Side-chain replacements in a minibinder against a phosphopantetheine-binding protein

The target was a phosphopantetheine-binding protein from Actinomycetes.

Target sequence: MDGLPLTSSGKLDRNALPAPEQSTTATGRGPRDHTEEVLCRLFAELLGVDEVGIDVDFFEHGGHSLLATRLIGRIRKELKVDVKVTMVFRSPTVAQLAAQIEKLSTSSRPQLRPMNV

Starting minibinder sequence: MTEKEKLEWVRKNARDGYDFNKKNGVKMALSEEIFDKAANGDKSIIQELKDKAEKVSGMSVEEFKGKPKAFFALLALLQ

Predicted starting complex, target first:
Amino acid sequence: MDGLPLTSSGKLDRNALPAPEQSTTATGRGPRDHTEEVLCRLFAELLGVDEVGIDVDFFEHGGHSLLATRLIGRIRKELKVDVKVTMVFRSPTVAQLAAQIEKLSTSSRPQLRPMNV
Amino acid sequence: MTEKEKLEWVRKNARDGYDFNKKNGVKMALSEEIFDKAANGDKSIIQELKDKAEKVSGMSVEEFKGKPKAFFALLALLQ
């Protein structure tokens, strides 16, 4: 039975109603991997918007120090990477920050002898 | 930028950043008096703000010229 969702923003059941959202070209590209997906969700949540593209600058779109501190804490918990505040200032978009986080993920993990069992 | 230009940039922007954070309800560990002294040309305070900002961010203050909101956010992280 098709339940017609009346509130398009409410967490409605999996309705098939297409969202006639116009262009997302102004906000840029969507996330390309898990890290970028997580960061886009965190940016959107912290900035108070429905979604962000990976090229959206955190500080230009309403980010400030309290939100940046929360962002860092959330990244540490969800991605298990020890992000430093310098990284957010140097890499304020999801795309940039994800690239830096990827580098930390490979270098901050202990690298035991991966050649053998 | 020269060192003198960096210090002048900090002087001109530190007070604006304090006011911006306060207007947005962001708590500041450094007191308003510190930023008042910087705005009034206290060179020791201006130098200390510059050094703290560069240490916390890992960036030269020159790198913030195109990023005033990022610099303002940084000021709220200084102790």
């Amino acid at each position: 039975m098709d339940g017609l969702p009346l509130t398009s923003s409410g967490k409605l059941d999996r309705n098939a109603l297409p969202a006639p959202e116009q262009s997302t070209t102004a906000t840029g590209r969507g996330p390309r991997d898990h890290t970028e997906e997580v960061l886009c969700r965190l940016f959107a949540e912290l900035l108070g918007v429905d979604e962000v593209g990976i090229d959206v600058d955190f500080f230009e779109h309403g980010g400030h120090s309290l939100l940046a501190t929360r962002l860092i804490g959330r990244i540490r918990k969800e991605l298990k990477v020890d992000v430093k505040v310098t990284m957010v200032f140097r890499s304020p978009t999801v795309a940039q920050l994800a690239a830096q986080i990827e580098k930390l993920s490979t270098s901050s993990r202990p690298q035991l002898r991966p050649m053998n069992v | 930028m020269t060192e003198k230009e960096k210090l002048e940039w900090v002087r001109k922007n530190a007070r604006d950043g304090y006011d911006f954070n306060k207007k947005n309800g962001v708590k500041m560990a450094l007191s308003e008096e510190i930023f008042d002294k910087a705005a009034n040309g206290d060179k020791s305070i201006i130098q200390e703000l510059k050094d703290k900002a560069e240490k916390v961010s890992g960036m030269s203050v020159e790198e913030f010229k195109g990023k005033p909101k990022a610099f303002f956010a940084l000021l709220a992280l200084l102790q």

All structures and binding outcomes below are predictions from modelled interfaces, not measurements.

(1) G58->L/E63->Q/A73->K was made in the starting design, the first parent. Binder G58 had formed a backbone hydrogen bond and E63 a salt bridge with target R90, while A73 lay against target F59, H64 and S65. The variant was predicted to bind far more weakly. No reliable bound arrangement emerged, possibly because lysine crowded the site around position 73 while glutamine removed the charge paired with R90.

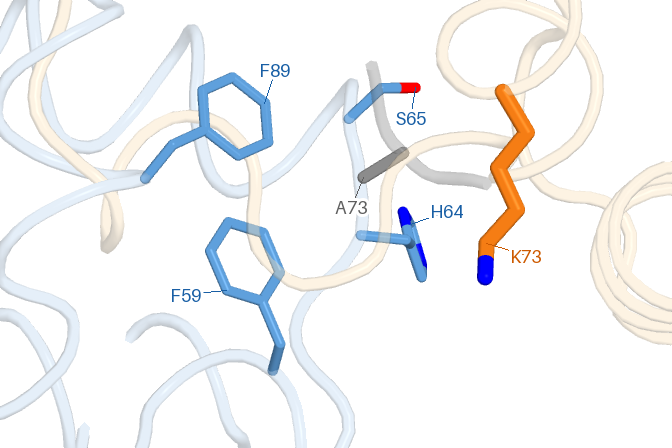
Binder A73->K overlaid on the parent pose, with the old side chain gray, the new one orange and target F59, H64, S65 and F89 blue. Dashes in these pictures mark polar contacts in a single prediction; the text follows the consensus of the predictions, so the two can differ.

(2) K69->W/A70->L/A73->F altered binder helix 4, where K69 had grazed target F59 and E60, A70 met F59, and A73 met F59, H64 and S65. These replacements were expected to hurt binding severely. The binder could not be placed confidently, suggesting that this helix sat too close to the target for the added bulk.

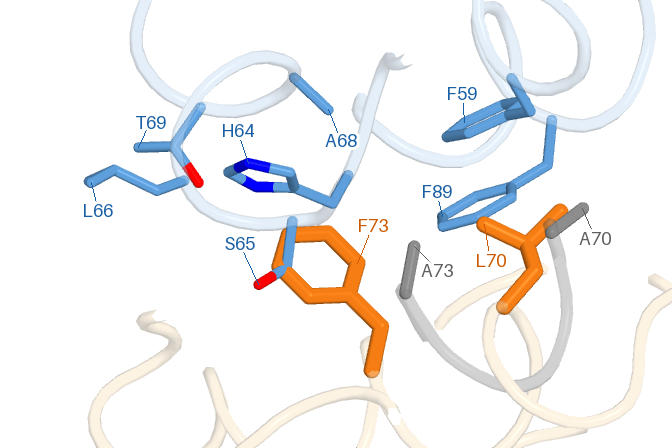
Binder A73->F/A70->L overlaid on the parent pose near target F59, H64, S65 and F89.

(3) In D16->A/M59->I, binder D16 in helix 1 had no stable target partner, whereas loop residue M59 rested on target F89 and R90. The pair was predicted to strengthen binding and was carried forward. A16 remained free of steady contacts, and I59 retained only R90. The contacts did not explain the gain, and neither replacement was tested alone.

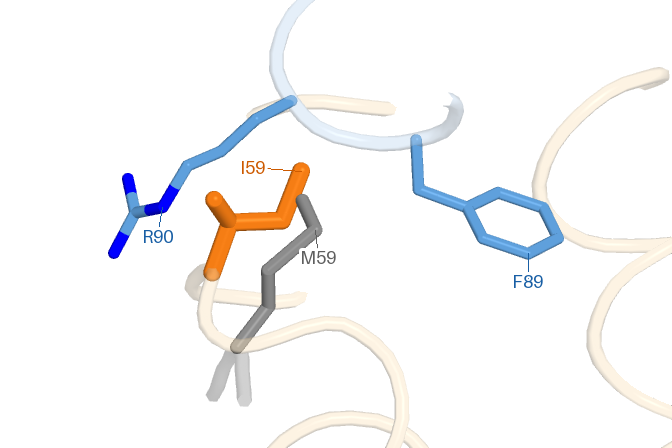
Binder M59->I beside target F89 and R90.

(4) K27->P/S44->K/K67->R changed two binder loop residues and S44 in helix 3. Only K67 had reached the target, lightly, at D57 and E60. The variant was expected to enhance affinity and became the parent. P27 now packed against target L66 and R67 formed a salt bridge with target D57, while K44 made no lasting contact. Either new interaction may have contributed, and proline may also have stiffened its loop.

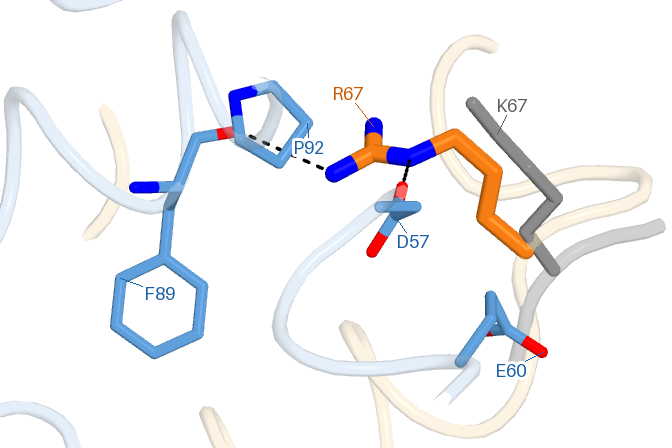
Binder K67->R with target D57, E60, F89 and P92.

(5) F20->G/V56->S involved marginal contacts: binder F20 in helix 1 had brushed target G63 and H64, and V56 in helix 3 had brushed target T86. Binding was predicted to weaken greatly. G20 had no steady contact, while S56 still grazed T86. So small an interface change suggested that the lost hydrophobic side chains had supported the binder's own fold.

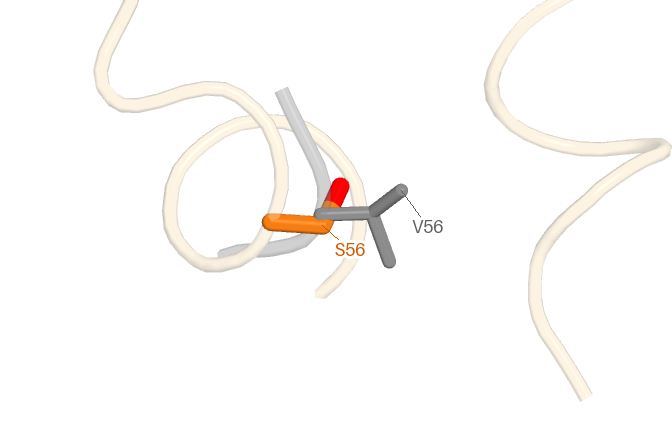
Binder V56->S, with no target residue near enough to be drawn.

(6) P27->G/K69->P/A70->M replaced binder residues lying against target L66, E60 and F59, respectively. The combination was expected to reduce affinity sharply, and it yielded no trustworthy complex. Glycine may have loosened the loop, proline distorted helix 4, or methionine crowded target F59.

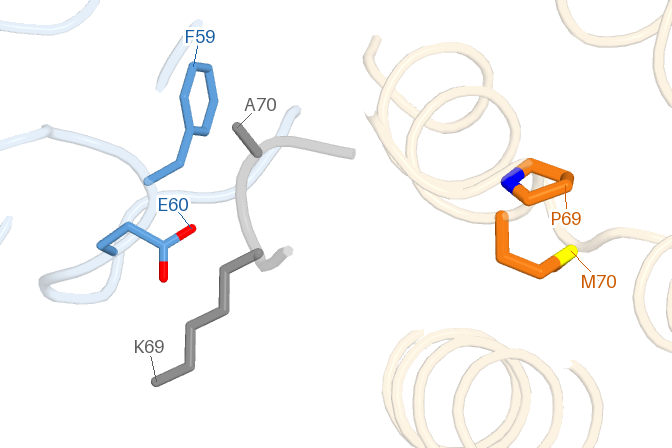
Binder K69->P/A70->M superposed on the parent pose beside target F59 and E60.

(7) Before I59->M/A73->F/L74->Q, binder I59 had contacted target R90, A73 had contacted F59, H64 and F89, and L74 had also met F89. Much weaker binding was predicted, with no dependable placement. Since the starting design had accommodated M59, bulk at 73 or polarity at 74 seemed the likelier cause.

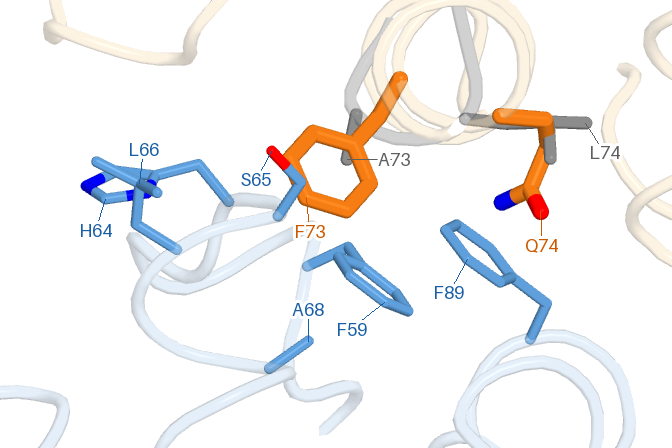
Binder A73->F/L74->Q superposed on the parent pose near target F59, H64, S65 and F89.

(8) N24->Q/K69->R/L77->A changed binder N24, which had touched target H64, K69, which had touched E60, and L77, which had spanned S65, V85 and F89. The set was expected to hurt binding badly, and the bound geometry became uncertain. Shortening L77 plausibly removed hydrophobic packing, although the two conservative replacements could also have mattered.

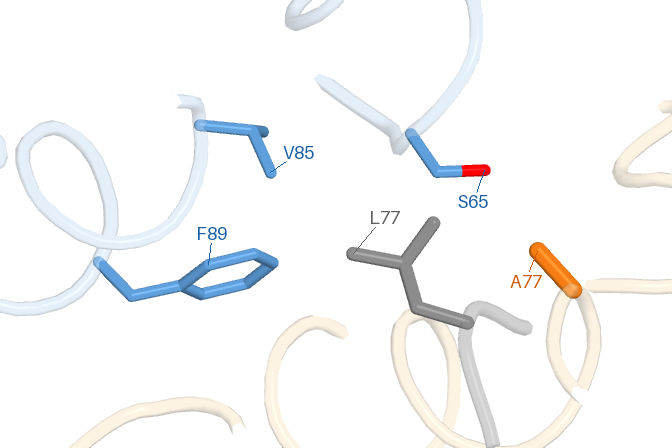
Binder L77->A laid onto the parent pose with target S65, V85 and F89.

(9) In G25->F/G58->I/A73->I, the binder's loop glycines had skimmed target L66 and R90, respectively, and A73 had nestled among target F59, H64 and F89. A large loss of affinity was predicted. No convincing complex resulted, perhaps because branched isoleucine did not fit at 73 or the loops needed backbone angles favored by glycine.

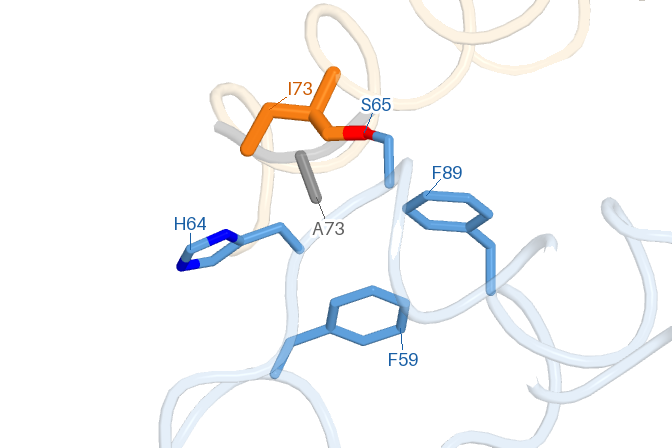
Binder A73->I among target F59, H64, S65 and F89.

(10) R67->N/L74->V/A76->Q replaced the binder residues that had paired with target D57, leaned on F89 and grazed S65, respectively. It was predicted to weaken binding substantially, leaving the binder's placement unresolved. Neutral asparagine cannot form a salt bridge and valine has less reach than leucine, so both may have cost interactions.

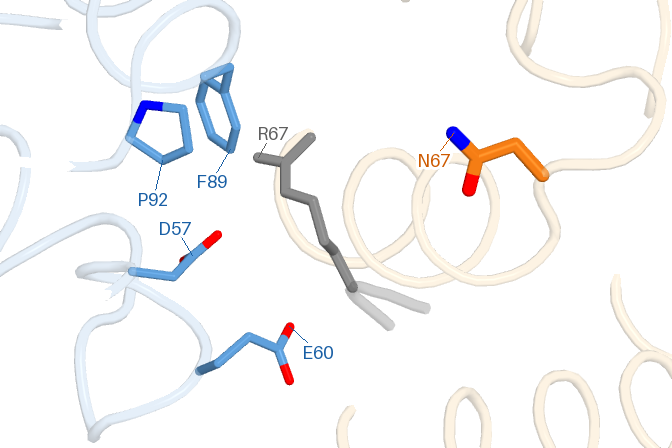
Binder R67->N laid onto the parent pose with target D57, E60, F89 and P92.

(11) F20->N/K69->H altered binder F20, at the fringe of target G63 and H64, and K69, which had lain against target E60. The variant was expected to bind far more weakly. Its contacts could not be assigned reliably, but poorer packing within the binder or less positive charge beside E60 were possible reasons.

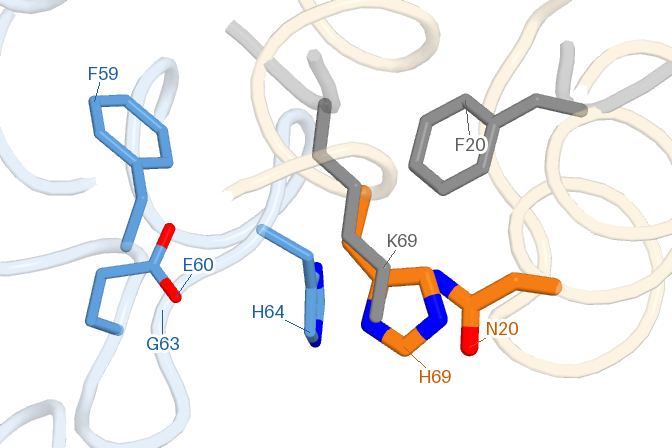
Binder K69->H/F20->N with target F59, E60, G63 and H64.

(12) In V26->L/A73->S, binder loop residue V26 had rested on target H64 and L66, and A73 on F59, H64 and F89. The pair was expected to reduce affinity greatly, and no well-defined complex emerged. The region around target H64 may have tolerated little extra bulk, or serine's hydroxyl may have been costly to bury among aromatic rings.

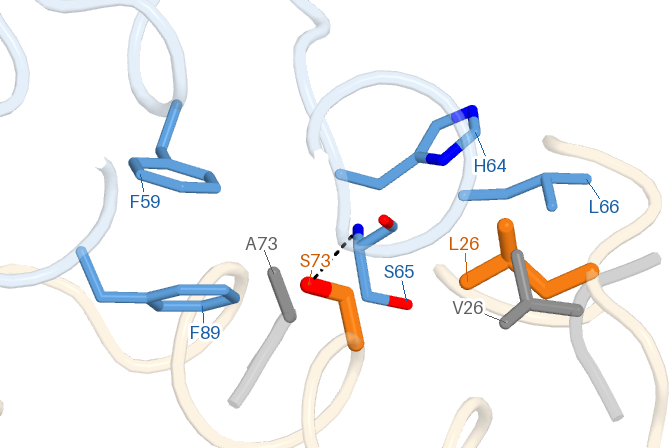
Binder A73->S/V26->L with target F59, H64, S65, L66 and F89.

(13) N24->L/I59->L/F64->Y changed binder residues packed against target H64, R90 and F89, respectively. The variant was predicted to bind more weakly. L24 and L59 kept those partners, but Y64 only skimmed F89. The added hydroxyl may have disturbed aromatic packing, though its effect was not isolated.

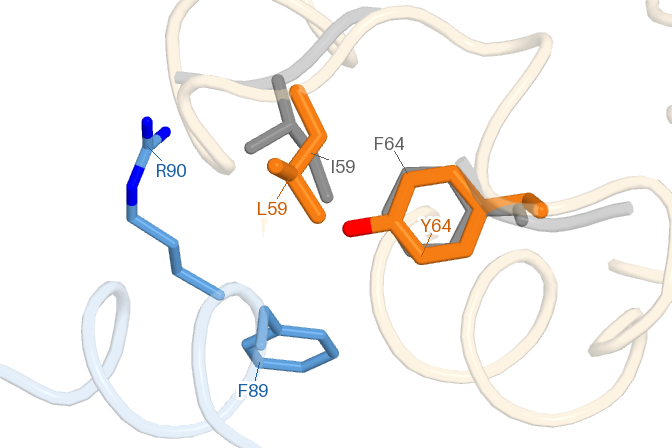
Binder I59->L/F64->Y beside target F89 and R90.

(14) K69->N/L74->N replaced binder helix 4 residues that had met target E60 and F89, respectively. This was expected to hurt binding considerably. N69 hydrogen-bonded to E60 and N74 still met F89, but the binder shifted. Its V26, P27 and I59 gained contacts with target G62, H64 and T86, respectively, while N24 left H64 and both V26 and P27 left L66. The new interactions apparently did not compensate for lost hydrophobic packing.

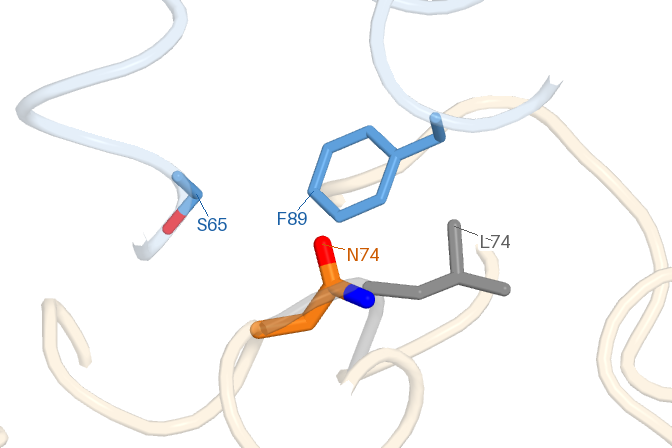
Binder L74->N beside target S65 and F89.

(15) In I45->F/R67->K, binder I45 in helix 3 had lacked a steady target contact, and R67 had formed the salt bridge with target D57. Binding was predicted to be far weaker. F45 gained no stable partner, K67 merely brushed target D57, E60 and P92, and binder N24 and V26 lost target H64 and L66, respectively. Lysine seemingly could not match arginine's reach and geometry, and phenylalanine may have perturbed the fold.

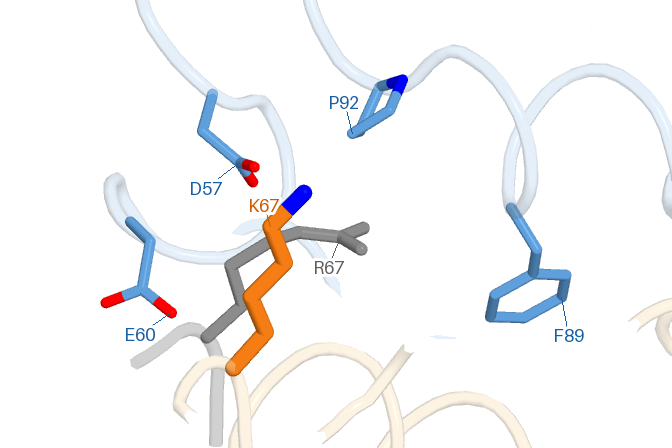
Binder R67->K with target D57, E60, F89 and P92.

(16) F20->L/F64->S replaced two binder rings, the first having grazed target G63 and H64 and the second having pressed against F89. Affinity was expected to fall steeply, and no credible bound arrangement was found. Serine probably sacrificed packing with F89, while leucine may have filled the space of F20 poorly.

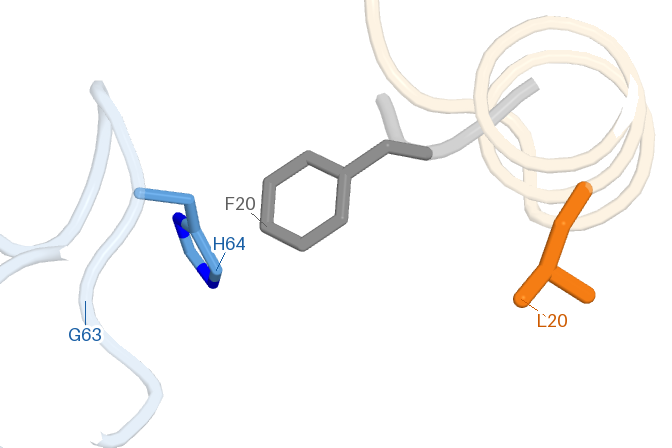
Binder F20->L overlaid on the parent pose near target G63 and H64.

(17) L74->M/L77->A changed two binder leucines that had shared target F89, with L77 also reaching S65 and V85. The variant was predicted to bind much more weakly and could not be positioned with confidence. Both new residues were nonpolar, suggesting that size and shape mattered here as well as hydrophobicity.

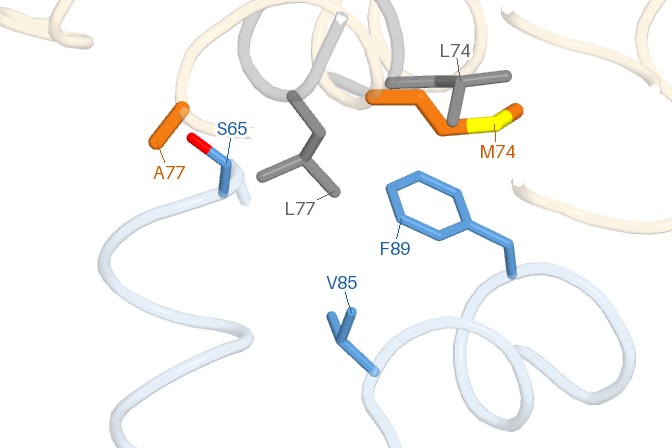
Binder L77->A/L74->M overlaid on the parent pose near target S65, V85 and F89.

The best design was variant 4, carrying D16->A/K27->P/S44->K/M59->I/K67->R. It was predicted to bind far more tightly than the starting design, through a confidently modelled interface.

Final sequence: MTEKEKLEWVRKNARAGYDFNKKNGVPMALSEEIFDKAANGDKKIIQELKDKAEKVSGISVEEFKGRPKAFFALLALLQ

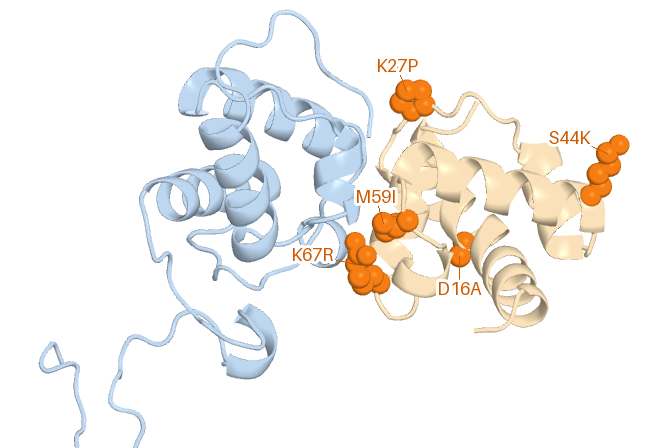
The whole final complex, with the target pale blue, the binder pale orange and side chains differing from the start as orange spheres.

Because replacements always came in groups, preferences at single positions remained inferences. The predictions favored a closely fitted helix 4, with alanines at binder 70 and 73 against target F59 and leucines at 74 and 77 against target F89. Around this core they favored binder F64 on target F89, I59 on R90, and N24, V26 and P27 over H64 and L66. Target D57 and E60 were best matched by arginine at binder 67 and lysine at 69. The predictions disfavored designs with larger side chains at binder 70 or 73, shorter or polar ones at 74 or 77, lysine or asparagine at 67, or loss of phenylalanine at 20 or 64.